# Reading a minibinder's interface with a phosphoesterase

The target, a phosphoesterase from unclassified Candidatus Aminicenantes: MIGILADSHDNLDSLRRAVGMFRDNGCGLIIHAGDFVAPFAARELEKAGCPVRAVFGNCDGEREGLRAVLDPLGGVHEEPYLFEYLGKTYLLAHRHERLDALLAKHSPWVLIYGHTHETDIRTEKGTLIINPGEAGGWLSGRSTAAMLDPETRRATIISLA

The starting binder, 88 residues long: GDEEEYYFTRLGYMRGVNPKEVKKLLKEYRNDFDKFLEKLFEKFKEKYPDEPEAIEEFERFVERLKKMSPEFKKRLFKRFEEHVRERF

In silico complex, binder last:
Amino acid sequence: MIGILADSHDNLDSLRRAVGMFRDNGCGLIIHAGDFVAPFAARELEKAGCPVRAVFGNCDGEREGLRAVLDPLGGVHEEPYLFEYLGKTYLLAHRHERLDALLAKHSPWVLIYGHTHETDIRTEKGTLIINPGEAGGWLSGRSTAAMLDPETRRATIISLA
Amino acid sequence: GDEEEYYFTRLGYMRGVNPKEVKKLLKEYRNDFDKFLEKLFEKFKEKYPDEPEAIEEFERFVERLKKMSPEFKKRLFKRFEEHVRERF
Repeated sequence: MIGILADSHDNLDSLRRAVGMFRDNGCGLIIHAGDFVAPFAARELEKAGCPVRAVFGNCDGEREGLRAVLDPLGGVHEEPYLFEYLGKTYLLAHRHERLDALLAKHSPWVLIYGHTHETDIRTEKGTLIINPGEAGGWLSGRSTAAMLDPETRRATIISLA
Repeated sequence: GDEEEYYFTRLGYMRGVNPKEVKKLLKEYRNDFDKFLEKLFEKFKEKYPDEPEAIEEFERFVERLKKMSPEFKKRLFKRFEEHVRERF
């Protein structure tokens, strides 16, 4: 299983809830689509016991501090970030404005983005597109994450409340 | 502007207590934003006693916010109360 977060914005409750649920579901990878914001919050991901792949969001100003926490776990990168997991290509972004161009250029198996704070699970041109919503839950009033089965490519939104 | 959005967003995400407790604090301290912030920080510390970096960050945030103009604090507090009421 893959655990997917975005827009956690220093919310320790949401991060701890997500990490607990990802551990309980045997997640072998965590993806964070940006907006952590502080290193102390990113450190909660250490407790998951699996690798982390992340990009920076627009609110991520403490970049050196975030790299210090996340590089030992698997890294944090400038968007767009392409990587392979279990023989499939994943594309990780934060902002949504370039999604059509990214799909056309890369045709990934899965594309993950954040920023809008709205959940999104859909297939477009053979790519599964996921926005896990906002883990922080302040702006939308809903704290969410996603889980993805990397063998079946089935994704579900989960509540962190 | 940008400064108000920053404080609104940070305060909401870092509040540390559940929405029901926040609502109780809003009712009790509706006319004293600085006292509201102090009580919110006390609840945050009670909830995360073993998180010194988070406590230090929130403390600096609260102290900076308390130094803002009375007009700015009044607008922010009203916006925060309305958002809690509408979304939680």

The target's site has a hydrophobic patch around L12, V37, A38 and F40, polar loop residues H9, D10 and N11, and another loop carrying W138 and L139. Its helices add the charges of D13, R16 and R43.

All structures and binding effects here are predicted by computation, not measured in a laboratory. Each candidate makes substitutions in the template, meaning the best binder so far, and is compared with it.

## The target's surface around L12

The first candidate combines A54F and R87Q. In the binder, A54 on helix 4 touches target F40, and R87 on helix 5 hydrogen-bonds to the backbone of target L139 and S140. Does the pair undermine what the template does well?

Yes, predicted binding weakens, and the template stays. F54 reaches target L12 as well as F40, while Q87 bonds to the backbone of target W138 instead. The rigid ring may fit poorly, or arginine's hydrogen bonds may be missed.

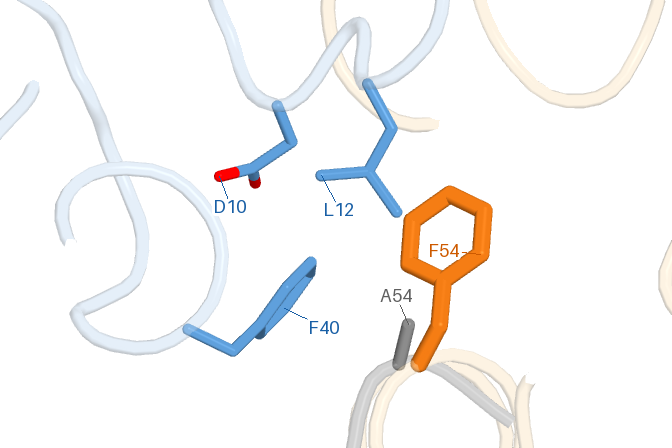
A54F, with the old side chain in gray, the new one in orange and target D10, L12 and F40 in blue. Dashes in these pictures mark polar contacts in a single prediction; some don't hold up in repeat predictions, and the text doesn't count them.

Binder E51 lies against target L12 and forms a salt bridge with target R16, while binder A54 meets target F40. Is binding lower or higher after E51W and A54I?

Lower, by prediction, so neither is kept. W51 touches target L12 and R16 but cannot pair charges, and I54 finds nothing beyond target F40. The added bulk probably fails to repay the lost salt bridge.

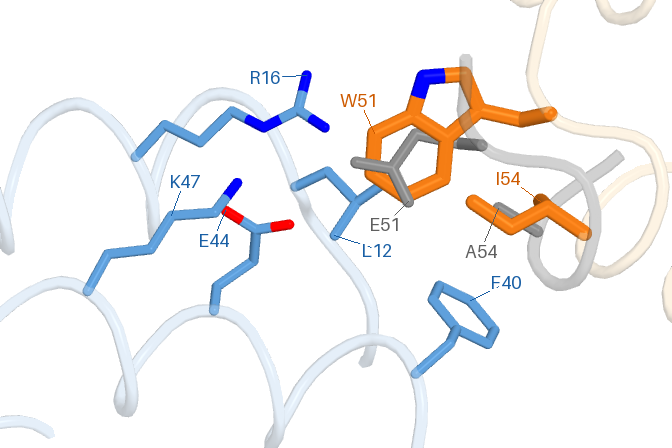
E51W and A54I beside target L12, R16 and F40.

## The target's charged residues and H9 loop

Y13, on binder helix 1, contacts target H9, G136 and W138 and hydrogen-bonds to target E134. Binder E51 pairs with target R16. True or false: the Y13F, E51R candidate binds less tightly than the template.

False; predicted binding is roughly equal, and the template stands. F13 makes no lasting contact. R51 sits near the like charges of target R16 and K47 but pairs with target E44, while binder D50 takes over the bridge to R16. The rearranged charges may offset the losses, or tyrosine's contacts may be worth little.

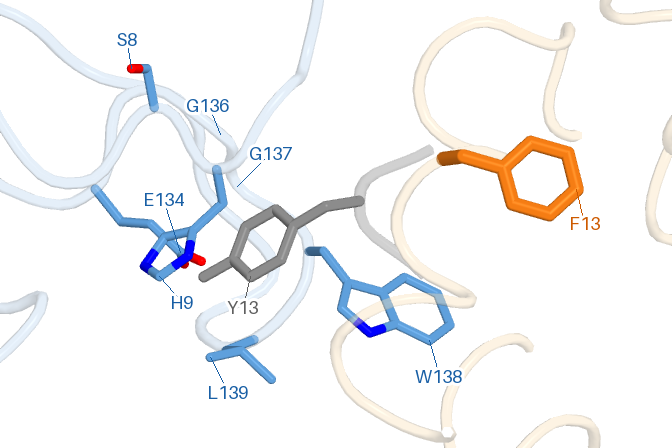
Y13F with target H9, E134, G136 and W138.

Binder G12 only grazes target W138, and binder K47, on helix 3, forms a salt bridge with target D13. Do G12T and K47R undermine the template's hold?

Yes, predicted binding falls sharply, and both are dropped. The candidate cannot be placed reliably on the target, so its contacts are unknown. Since arginine preserves the charge, crowding at position 12 is a plausible cause, though an unproven one.

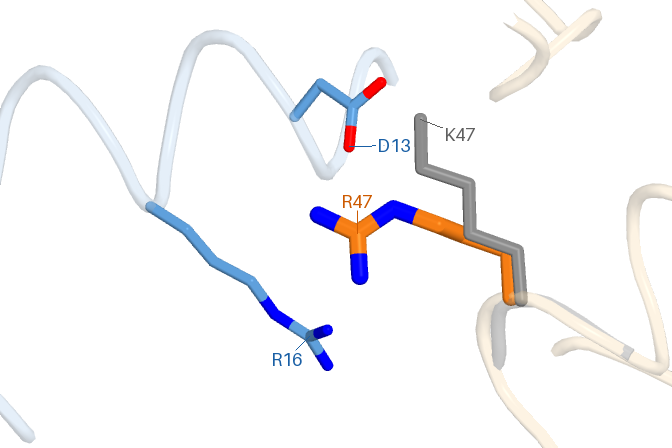
K47R, laid onto the template's pose, near target D13 and R16.

Binder E53 forms a salt bridge with target R43, and the binder's terminal F88 rests on target W138 and G141. Is binding lower or higher after E53R and F88R?

Neither; the prediction is essentially the same, and the template is unchanged. R53 lies against target R43 despite their like charges, and R88 has no steady partner. Neither original interaction seems essential.

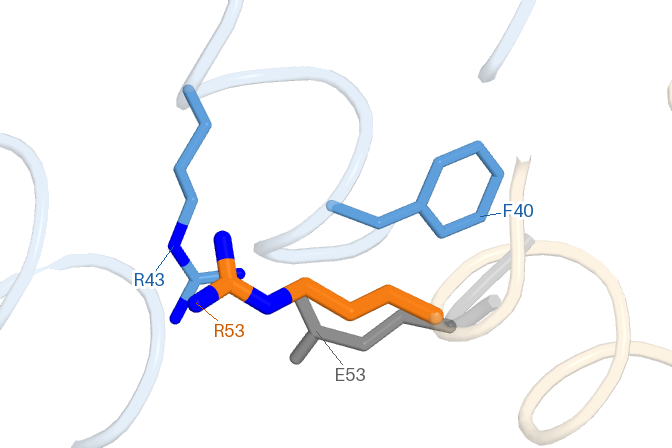
E53R beside target F40 and R43.

Y13Q and F88S replace two binder rings that touch target W138, with Y13 also reaching target H9, E134 and G136. True or false: this candidate binds less tightly than the template.

False; it is predicted to bind more tightly and becomes the template. Q13 settles against target D10 and N11, while S88 makes no lasting contact. A flexible amide may suit this polar loop better than a ring, although the two substitutions' effects are not separated.

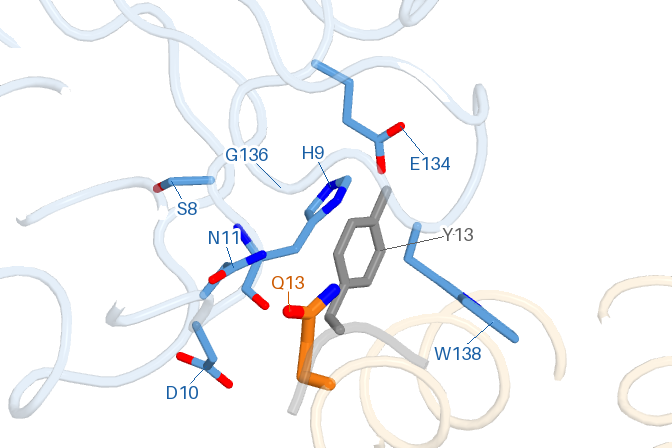
Y13Q among target H9, D10, N11 and W138.

## Binder helices 1 and 4

Binder Y6 touches target V37 and C59. Binder E57 lies on target A38 and F40, close to the like charge of target E62. Do Y6F and E57Y undermine this arrangement?

No, they build on it: predicted binding improves, and both enter the template. F6 and Y57 keep those nonpolar partners, and binder Q13 gains a hydrogen bond to target N11. Tyrosine plausibly relieves repulsion and covers the patch better, while phenylalanine brings no hydroxyl to a greasy surface.

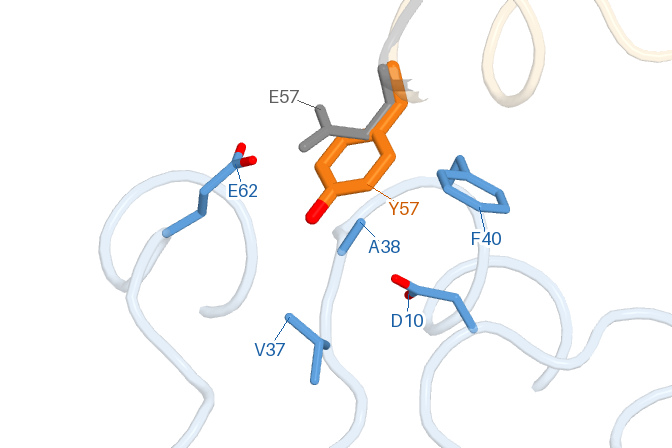
E57Y with target A38, F40 and E62.

Binder F6 contacts target V37 and C59. Binder R10 forms a salt bridge with target D10, touches target V37 and hydrogen-bonds to the backbone of target H9. Is binding lower or higher after F6Y and R10Y?

Lower in the model, so the template holds. Y6 loses target C59, and Y10 keeps only target D10, with a hydrogen bond replacing the salt bridge. A neutral ring is probably a poorer partner for that carboxylate, though either substitution could contribute.

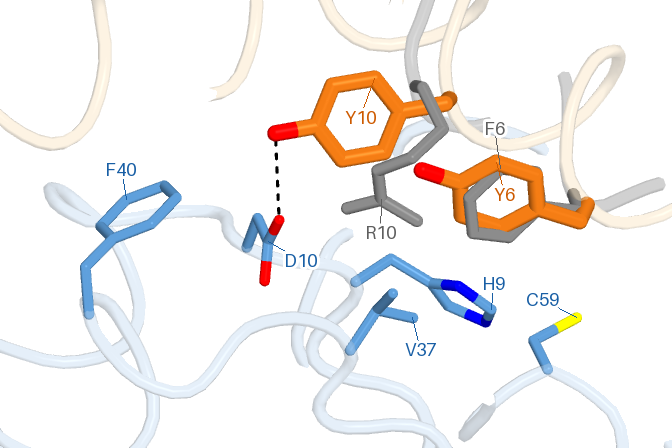
R10Y and F6Y near target H9, D10, V37 and C59.

Binder D2 hydrogen-bonds to target N58 and pairs with target R95. Binder Q13 touches target H9 and hydrogen-bonds to target N11. True or false: the D2E, Q13Y candidate binds less tightly than the template.

True, as computed, and it is set aside. E2 keeps target R95 but loses N58, perhaps because it is too long. Y13 adds hydrogen bonds to target E134 and the backbone of target G137 and W138, so richer contacts alone do not explain the result.

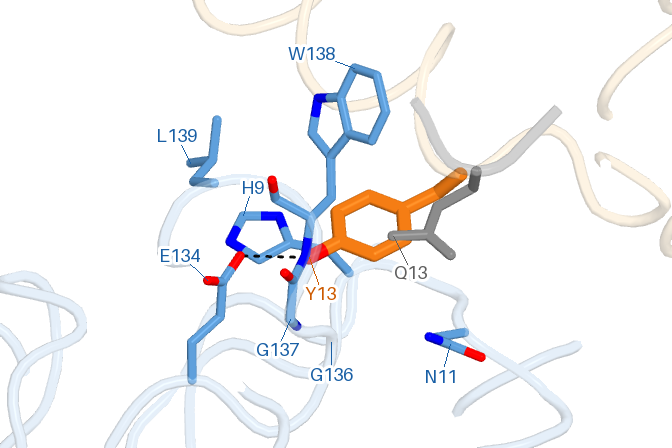
Q13Y with target H9, N11, E134, G137 and W138.

Binder H83 touches target W138 and L139 and hydrogen-bonds to the W138 backbone, while binder Q13 engages target H9 and N11. Do Q13T and H83W undermine the template?

Yes, the predicted loss is large, and neither is kept. T13 shifts to target D10. W83 retains the hydrogen bond but loses the packing, and binder F8 and R15 lose hold of target W138. The larger ring may disturb the fit around that loop, and threonine may be too short to replace glutamine.

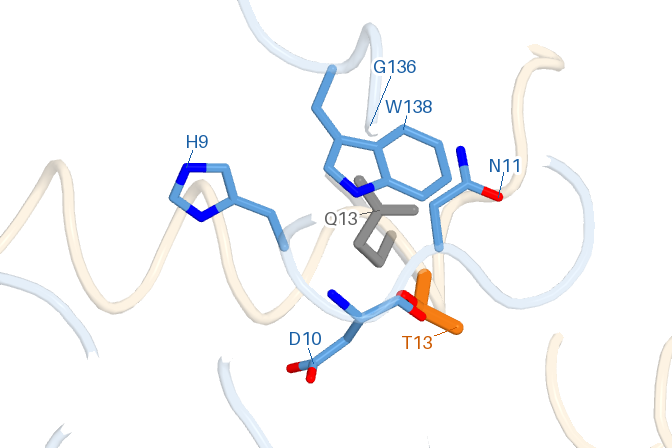
Q13T beside target H9, D10 and N11.

Binder Q13 meets target H9 and N11, and binder Y57 covers target A38 and F40. Is binding lower or higher after Q13P and Y57H?

Lower, the model predicts, leaving the template in place. P13 touches only target D10, H57 only target F40, and binder R10 loses its salt bridge. Proline cannot donate a hydrogen bond and may distort helix 1, while histidine offers less nonpolar surface.

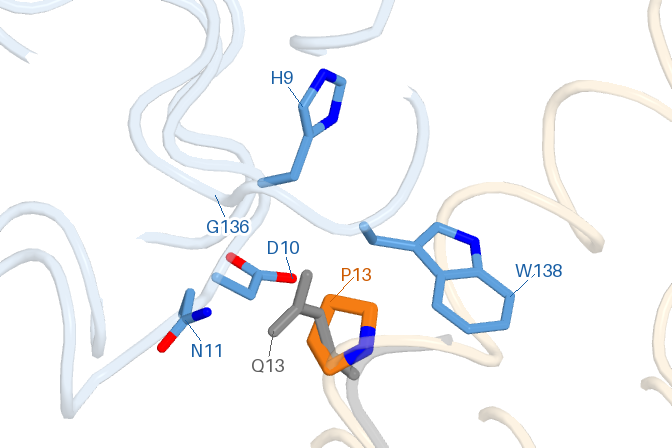
Q13P near target H9, D10 and N11.

Y57T and F58D replace neighboring binder rings that both contact target F40, with Y57 also reaching target A38. True or false: this candidate binds less tightly than the template.

True, by a wide predicted margin, and it is discarded. T57 retains only target F40, and D58 has no steady contact. Binder T9, R10 and R87 also lose contacts. Small polar side chains probably leave the hydrophobic patch poorly covered.

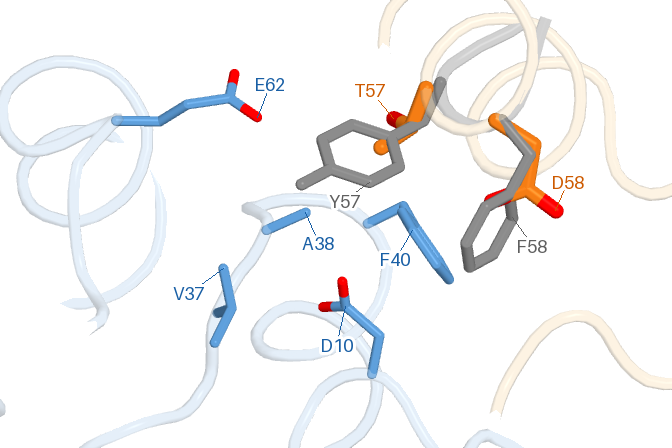
Y57T and F58D with target V37, A38 and F40.

## The target's F40 patch and W138 loop

Binder V22, on helix 2, has no lasting contact with the target, and binder A54 touches target F40. Do V22K and A54M undermine what the template does well?

No, predicted binding strengthens, and both are carried forward. M54 spans target L12 and F40, while K22 just brushes target W138. Binder R15 moves from target W138 to N11 and a salt bridge with D13, and binder Q13 bonds to the backbone of target G136. Flexible methionine may fit where phenylalanine and isoleucine are awkward, though each comes with a different second substitution.

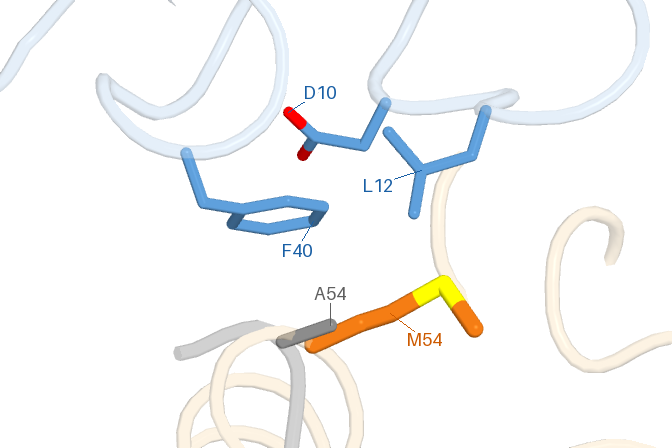
A54M beside target D10, L12 and F40.

Neither L65 nor S88 of the binder touches the target steadily. Is binding lower or higher after L65V and S88F?

Neither; computed binding is about the same, so the template stays. V65 and F88 also lack steady contacts, suggesting that these positions matter little to the interface.

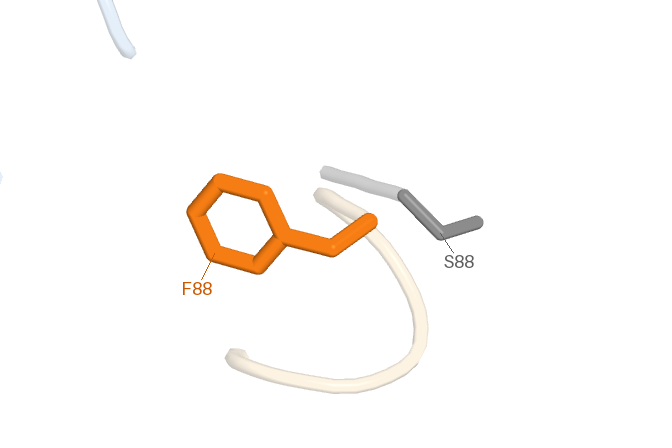
S88F, with no target residue close enough to be drawn.

Binder Y57 covers target A38 and F40, and binder F80, on helix 5, leans on target W138. True or false: the Y57V, F80D candidate binds less tightly than the template.

True; it is predicted to bind far less tightly and is dropped. V57 loses target A38, and D80 leaves target W138. Binder F8 and Q13 lose their hydrogen bonds to target W138 and N11, respectively. Removing a ring from each hydrophobic region likely loosens the interface as a whole.

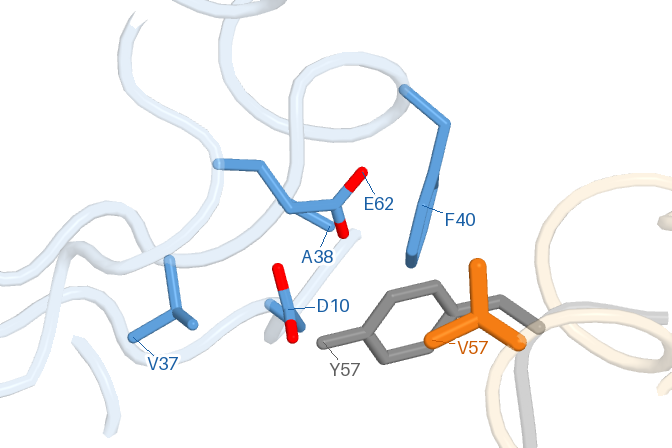
Y57V with target V37, A38 and F40.

Binder G12 makes only glancing contact with target W138, and binder F58 now rests against target D10. Do G12W and F58H undermine the template?

Yes, severely in the prediction, so neither is adopted. W12 lies against target W138, but binder F8 loses both its packing and its backbone hydrogen bond there. H58 has no stable partner. Together with the G12T candidate, this suggests little room at position 12, although neither candidate isolates it.

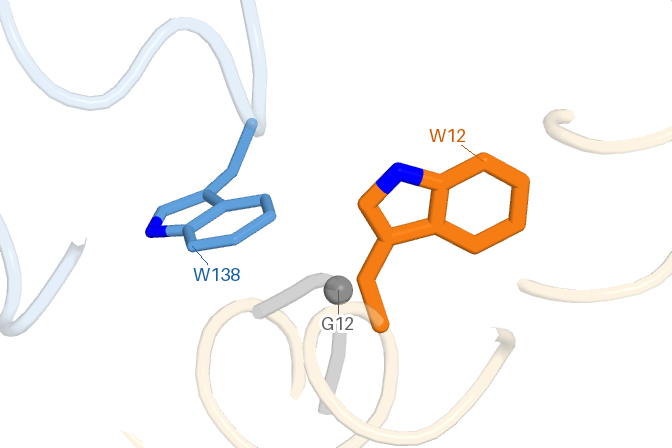
G12W beside target W138.

Binder Q13 touches target H9 and hydrogen-bonds to target N11 and G136, while binder M54 spans target L12 and F40. Is binding lower or higher after Q13P and M54A?

Much lower, as modelled, and the template is retained. P13 touches target H9 and D10 without those hydrogen bonds, and A54 cannot reach target L12. Binder D2 and F6 also lose contacts, consistent with a shifted helix 1.

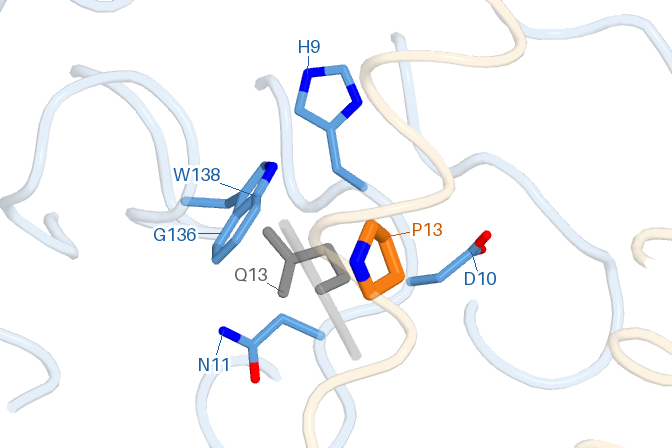
Q13P among target H9, D10, N11 and G136.

## The whole interface

The best design carries Y6F, Y13Q, V22K, A54M, E57Y and F88S. It is predicted to bind far better than the starting binder, with a confidently modelled interface.

Its sequence: GDEEEFYFTRLGQMRGVNPKEKKKLLKEYRNDFDKFLEKLFEKFKEKYPDEPEMIEYFERFVERLKKMSPEFKKRLFKRFEEHVRERS

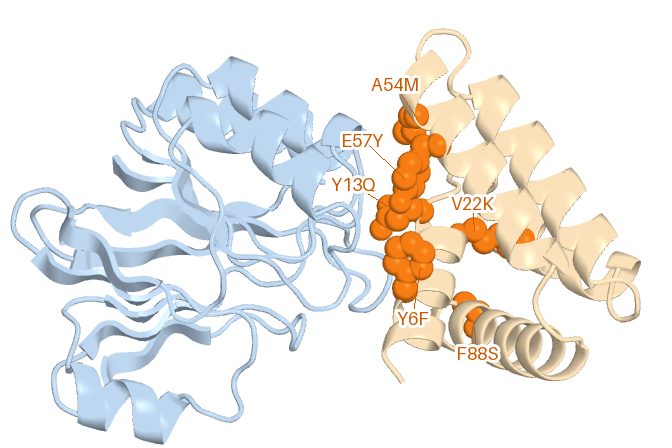
The final complex, with the target in pale blue, the binder in pale orange and side chains that differ from the start as orange spheres.

The predictions favor nonpolar cover for two regions. Binder F6, M54 and Y57 spread over target V37, L12, A38 and F40, with a flexible chain at 54 and rings at 6, 57 and neighboring 58. Binder F8, F80 and H83 gather around target W138, while binder F8, H83 and R87 hydrogen-bond to that loop.

For the polar surface, they favor matched partners: glutamine at binder position 13 for target N11 and G136, arginine at 10 for target D10, and aspartate at 2 for target N58 and R95. Binder R15 and Y48 engage target D13, and binder E51 pairs with target R16.

Because the substitutions come in pairs, advice on single positions remains an inference. The predictions lean against enlarging binder G12 or H83, placing proline or threonine at 13, and shrinking the rings at 57, 58 or 80, while position 88 appears free to vary.